Tuning a nanobody against a YdhG-like protein

The nanobody covered a patch of strands and loops, with a little helix, on the YdhG-like domain-containing protein from Micromonospora. This surface mixed hydrophobic side chains and small glycines and alanines with polar and charged groups.

Target sequence: MSIDDYLAGLAGPLREIGEKLTPIIAATLPGATGAMWHGHPVWSLGDRPGQRPVCLVKAYGSYVTFGLWRGQEITDPSGRLIPGARAMAAVKLRDVADIDPALFSDWLHAAAHLEEA

Starting binder sequence: QVQLVESGGGVVQPGRSLRLSCAASGSTSSITSMGWYRQAPGKQRELVASIILERGVTNYADSVKGRFTISRDNSKNTMYLQMNSLKPEDTAVYYCYAVTPRGDSDDPFDAYLYWGQGTQVTVSS

This is the structural model for those sequences.
Amino acid sequence: MSIDDYLAGLAGPLREIGEKLTPIIAATLPGATGAMWHGHPVWSLGDRPGQRPVCLVKAYGSYVTFGLWRGQEITDPSGRLIPGARAMAAVKLRDVADIDPALFSDWLHAAAHLEEA
Amino acid sequence: QVQLVESGGGVVQPGRSLRLSCAASGSTSSITSMGWYRQAPGKQRELVASIILERGVTNYADSVKGRFTISRDNSKNTMYLQMNSLKPEDTAVYYCYAVTPRGDSDDPFDAYLYWGQGTQVTVSS
Repeated sequence: MSIDDYLAGLAGPLREIGEKLTPIIAATLPGATGAMWHGHPVWSLGDRPGQRPVCLVKAYGSYVTFGLWRGQEITDPSGRLIPGARAMAAVKLRDVADIDPALFSDWLHAAAHLEEA
Repeated sequence: QVQLVESGGGVVQPGRSLRLSCAASGSTSSITSMGWYRQAPGKQRELVASIILERGVTNYADSVKGRFTISRDNSKNTMYLQMNSLKPEDTAVYYCYAVTPRGDSDDPFDAYLYWGQGTQVTVSS
């Protein structure tokens, strides 16, 4: 299953979110590989899907999670990146209007920079 | 369940210091991270400082780096925010938070987030 196949299978509102979000991720992280891992898209810096993962996109019943494995270690002046377990943080997206391309790109740049150290 | 009680807010002049405390009680052994948000009038809530308990890794907003320090006491049930060189733009209600895993969710990025009631910090000349 490809990322495109995954998105095509989503309910209409969730598909719109995924289709807008995934190009932003791919454009922002040219050094990462996007692939299906454990049933959802993951962008990773390692040689295999899920190795040194940076972020995921996963649809649930009524929202899409845009999650950063090290999201609690980056600076987020917007307050939209919500802490999860361990070092994780995410935003839940319920409408395509919830996507802020510039803000999300800033998050992704910061997350990738953590891996350069 | 986790309960958080903040203290240490007040009115101070620019350049002075304050130390905020956040005492945690209840199911504190399940907490994986803690930190401070602040909200100024007419602004969105912003993260000020956080600590990931397992690794001891701290994070700070750019506007407070070098001036604020997050720490914990030996008991690990109380978190502090040392705020040095305070500026008028630091005026806000400061909230502590704690995060616990949510075992009843199939979203691993989903967690329980507990908040204190907030403590006012006012920096005025």

All structures and binding changes were computed, and none was checked by experiment. Numbering runs sequentially along each chain and follows no antibody scheme.

In the starting model, the binder's CDR1 loop met target Q72 and R86, while CDR2 lay against target Q72 to I74 and A87. CDR3 reached across the strands and neighbouring loops. Each mutant was compared with the reference, meaning the best design up to that point.

1. Given P101Y, the binder was predicted to bind far worse. The CDR3 proline had made no steady target contact, and the mutant could not be placed reliably on the target, so contacts did not explain the drop. The starting design remained the reference.

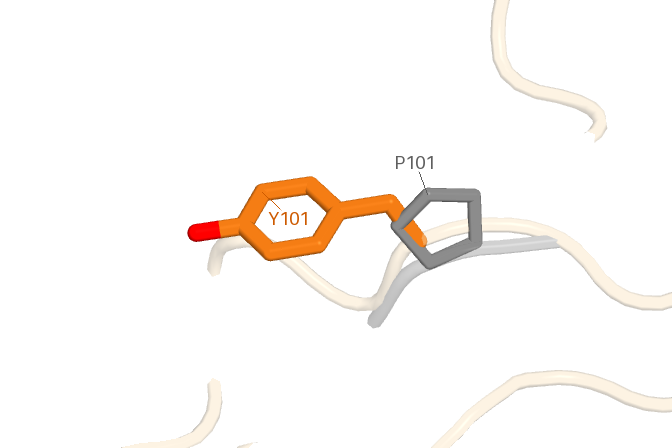
P101Y, with the old side chain gray and the new one orange; target residues, blue in close-ups, were too distant to draw. In every panel, a dashed line is a polar contact in that particular model; a bond that most other predictions lack is treated as absent in the text.

2. With S30G, the modelled binder held the target about as firmly. Neither serine nor glycine at this CDR1 position engaged the target steadily, suggesting that the hydroxyl contributed little. The substitution was not kept.

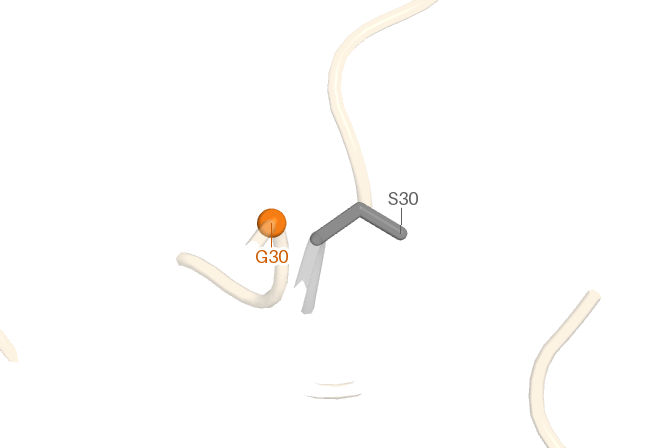
S30G, with no target residue near enough to draw.

3. When assessed, F109H fell far below the reference in predicted binding. The CDR3 phenylalanine had nestled among target L56, T65, G67, L68, W69, M88 and A90, whereas histidine rested against K92. Binder D106 and D107 also lost hydrogen bonds, and new contacts from binder Y37 and P108 did not compensate. The smaller, polar ring probably suited this largely hydrophobic patch poorly, and F109 stayed.

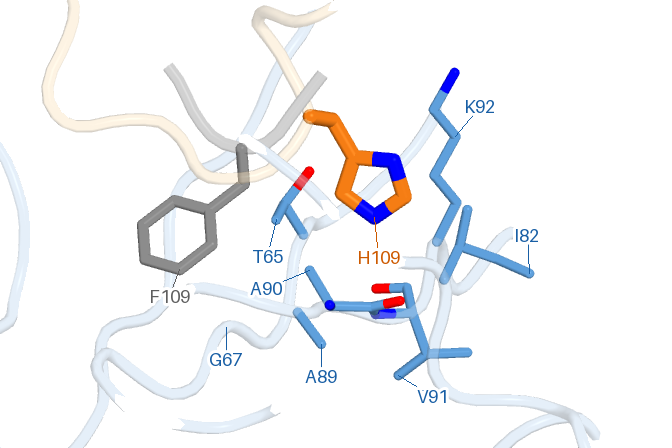
F109H among target T65, G67, I82 and A89 to K92.

4. In the V57A+L113V mutant, predicted recognition was poorer than in the reference. Valine in CDR2 had packed against target E73, which alanine only grazed. In CDR3, leucine had brushed target I82 and P83, and valine brushed only P83. Shortening the side chains plausibly cost packing, although neither substitution could be blamed alone. Binder D107 also lost its hydrogen bond to target Y63. Both substitutions were dropped.

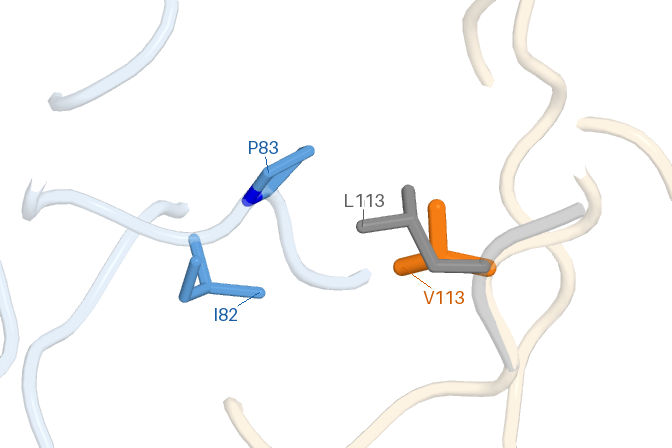
L113V beside target I82 and P83.

5. I52L+L113I seemed to enhance predicted affinity. Leucine in CDR2 kept the isoleucine's contacts with target Q72, E73 and A87, while I113 turned a glancing touch on target P83 into packing. Binder D107 gained packing against target T65 but lost its hydrogen bond to target Y60. Moving a branch point reshapes a side chain without enlarging it, which may have improved the fit at either site. The pair became the reference.

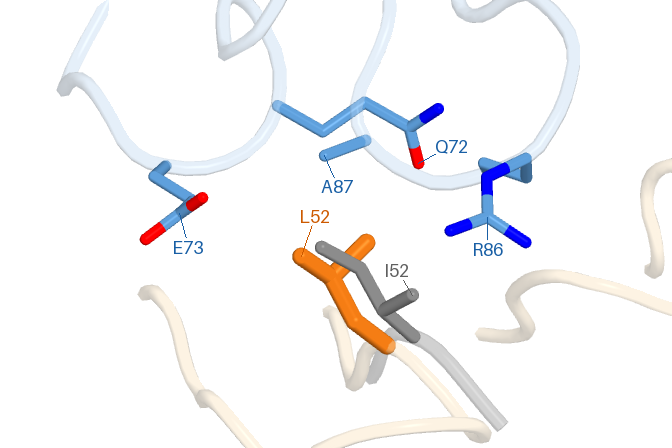
I52L with target Q72, E73, R86 and A87.

6. Given S29F+Y112P, the binder was expected to bind better. Neither position 29 in CDR1 nor 112 in CDR3 touched the target steadily, before or after, so contacts left the gain unexplained. Proline restricts the backbone and might have steadied CDR3, but its effect was not separated from the phenylalanine's. Both were carried forward.

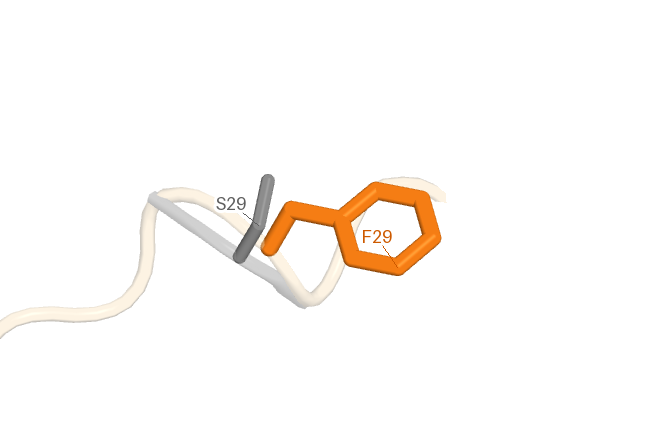
S29F, with no target residue close enough to appear.

7. With V57M, the binder held the target less firmly in the prediction. Methionine still lay against target E73, and binder D107 regained its hydrogen bond to target Y60, so no lost contact accounted for the result. A long, flexible chain may have suited this CDR2 site less than compact valine, which was retained.

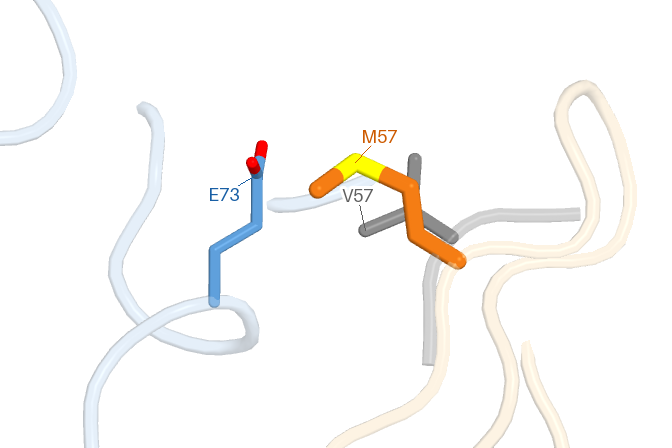
V57M next to target E73.

8. Assessed again on the current reference, P101Y outperformed it in predicted binding. Here the proline had grazed target A85, and tyrosine packed against both A85 and R86, plausibly because its broad ring covered more of that loop. Binder D107 gained a hydrogen bond to target Y60, while losing its packing there and its bond to target T65. The same substitution had been very damaging in the starting design, so its value apparently depended on the intervening changes. This mutant became the reference.

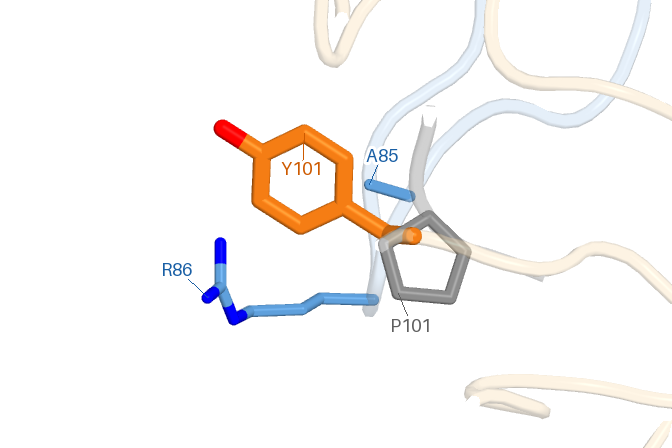
P101Y beside target A85 and R86.

9. In the V57I mutant, computed recognition roughly equalled that of the reference. Isoleucine rested on target E73 as valine had. Both branch at the beta carbon, unlike alanine and methionine, suggesting that this CDR2 position preferred that shape. V57 stayed.

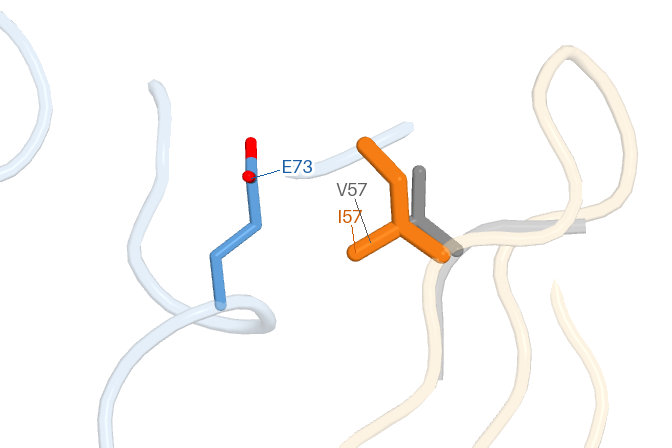
V57I next to target E73.

10. S33G+I113Q seemed to diminish predicted affinity sharply. S33 in CDR1 had hydrogen-bonded to target Q72, and I113 in CDR3 had leaned on target P83. The mutant yielded no trustworthy bound arrangement. Removing the hydroxyl, setting a polar amide against the proline ring, or both could have been responsible. Neither substitution was kept.

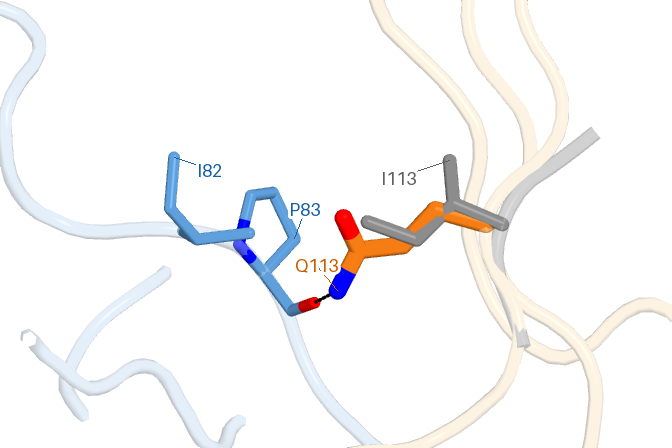
I113Q with target I82 and P83.

11. Given T32N, the binder was predicted to bind far worse. Asparagine preserved the CDR1 threonine's packing on target R86 and its hydrogen bond to that residue's backbone, and added contact with A85. Other contacts appeared elsewhere, but binder Y101 lost its packing on target R86. That hinted at a disturbed fit around this loop, without explaining so large a drop. T32 was retained.

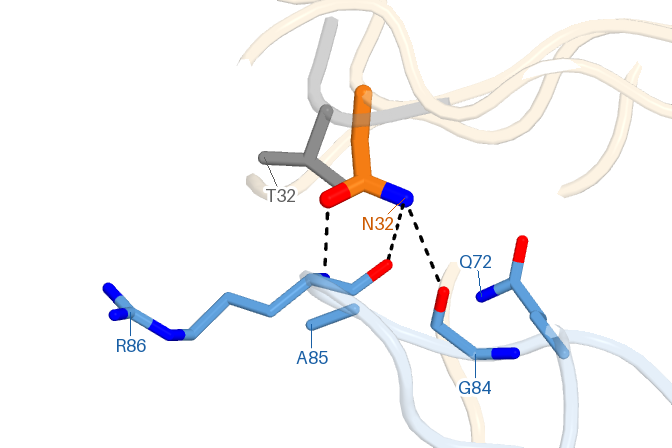
T32N with target Q72, G84, A85 and R86.

12. With T32F+N59Y, the modelled binder held the target far less firmly. T32 had hydrogen-bonded to the target backbone at R86, and N59 in CDR2 to the backbone at Q72 and I74. No dependable placement emerged for the mutant. Bulky rings may not have fitted where short polar groups approached the main chain, though the two effects were not separated. The reference stood.

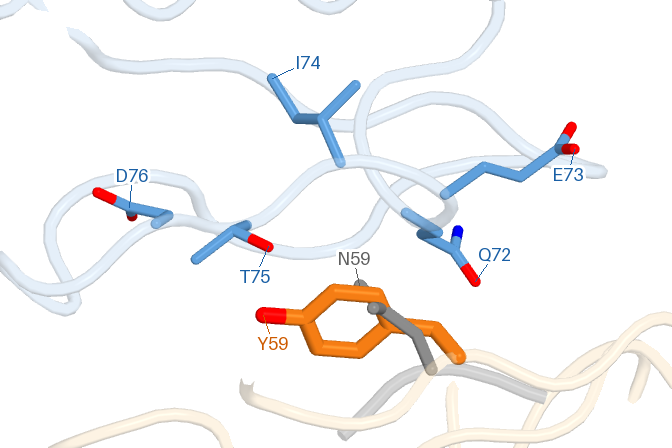
N59Y alongside target Q72 to D76.

13. On assessment, S50E greatly underperformed the reference in predicted binding. The CDR2 serine had only brushed target Q72, and with glutamate the binder's position became uncertain. A longer, charged side chain may have lacked room or access to water there. S50 stayed.

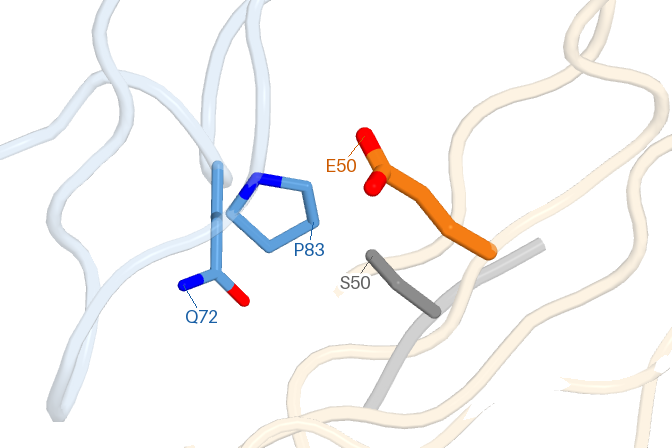
S50E with target Q72 and P83.

14. In the T32E mutant, predicted recognition was poorer than in the reference. Glutamate kept the hydrogen bond to the backbone of target R86 but no longer packed against that residue, and binder A111 lost its packing on target A85. Together with T32N, this suggested that threonine's compact shape mattered beyond the hydrogen bond. The substitution was discarded.

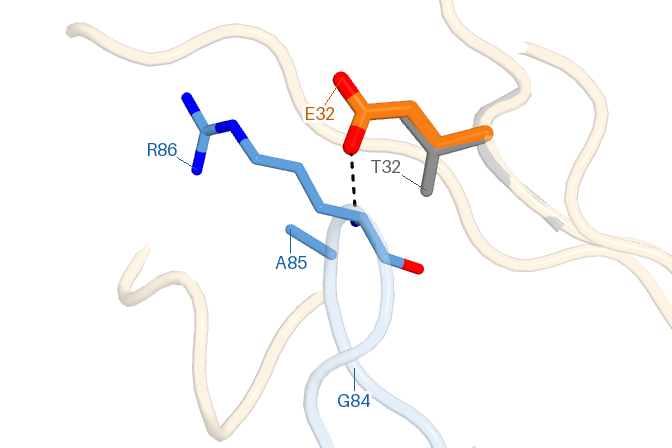
T32E beside target G84, A85 and R86.

15. S50N+Y101F seemed to leave predicted affinity about intact. Phenylalanine covered target A85 and R86 as tyrosine had, suggesting that the ring mattered more than the hydroxyl. N50 turned a light touch on target Q72 into a hydrogen bond to its backbone. However, binder V57 lost its packing on target E73, and binder N59 its bond to target I74. Gains and losses may have cancelled, and the pair was not adopted.

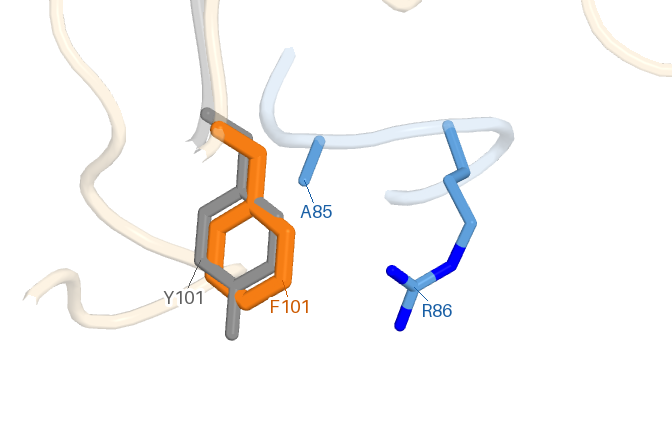
Y101F beside target A85 and R86.

16. Given D107N, the binder was expected to bind much as before. Aspartate and asparagine at this CDR3 position both hydrogen-bonded to target Y60, so the negative charge appeared dispensable. The reference was unchanged.

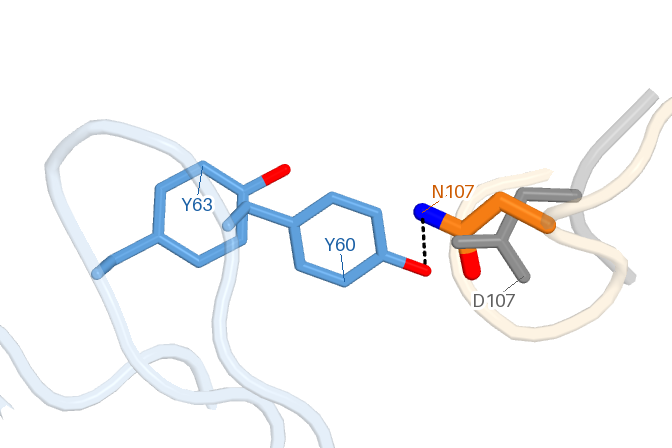
D107N with target Y60 and Y63.

The best design was mutant 8, which carried S29F+I52L+P101Y+Y112P+L113I. It was predicted to bind far better than the starting nanobody, and its interface was modelled with confidence.

Final binder sequence: QVQLVESGGGVVQPGRSLRLSCAASGSTFSITSMGWYRQAPGKQRELVASILLERGVTNYADSVKGRFTISRDNSKNTMYLQMNSLKPEDTAVYYCYAVTYRGDSDDPFDAPIYWGQGTQVTVSS

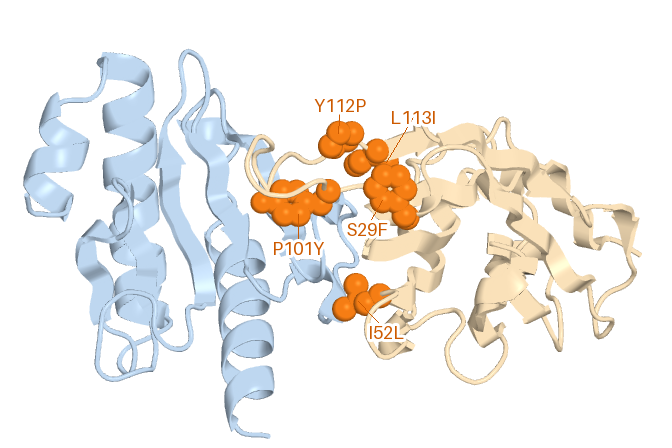
The final complex, with the target pale blue, the binder pale orange and side chains that differ from the start as orange spheres.

For this target, the predictions favoured a CDR3 that placed a nonpolar aromatic ring, F109, among target L56, W69, M88 and A90. They also favoured an aromatic ring at binder position 101 over target A85 and R86, but only after the pairs I52L+L113I and S29F+Y112P were in place. Binder Y97, V99 and I113 gathered around target P83, and binder D110 formed a salt bridge with target K92, although positions 97, 99 and 110 were never varied.

Elsewhere on the binder, the predictions favoured compact side chains: threonine at 32 against target R86, valine or isoleucine at 57 against target E73, and aspartate or asparagine at 107 to reach target Y60. Binder S33 and N59 supplied hydrogen bonds around target Q72 and looked worth keeping, though each was changed only as part of a pair. The choices to avoid were histidine at 109, asparagine or glutamate at 32, glutamate at 50 and methionine at 57, along with the pairs V57A+L113V, S33G+I113Q and T32F+N59Y.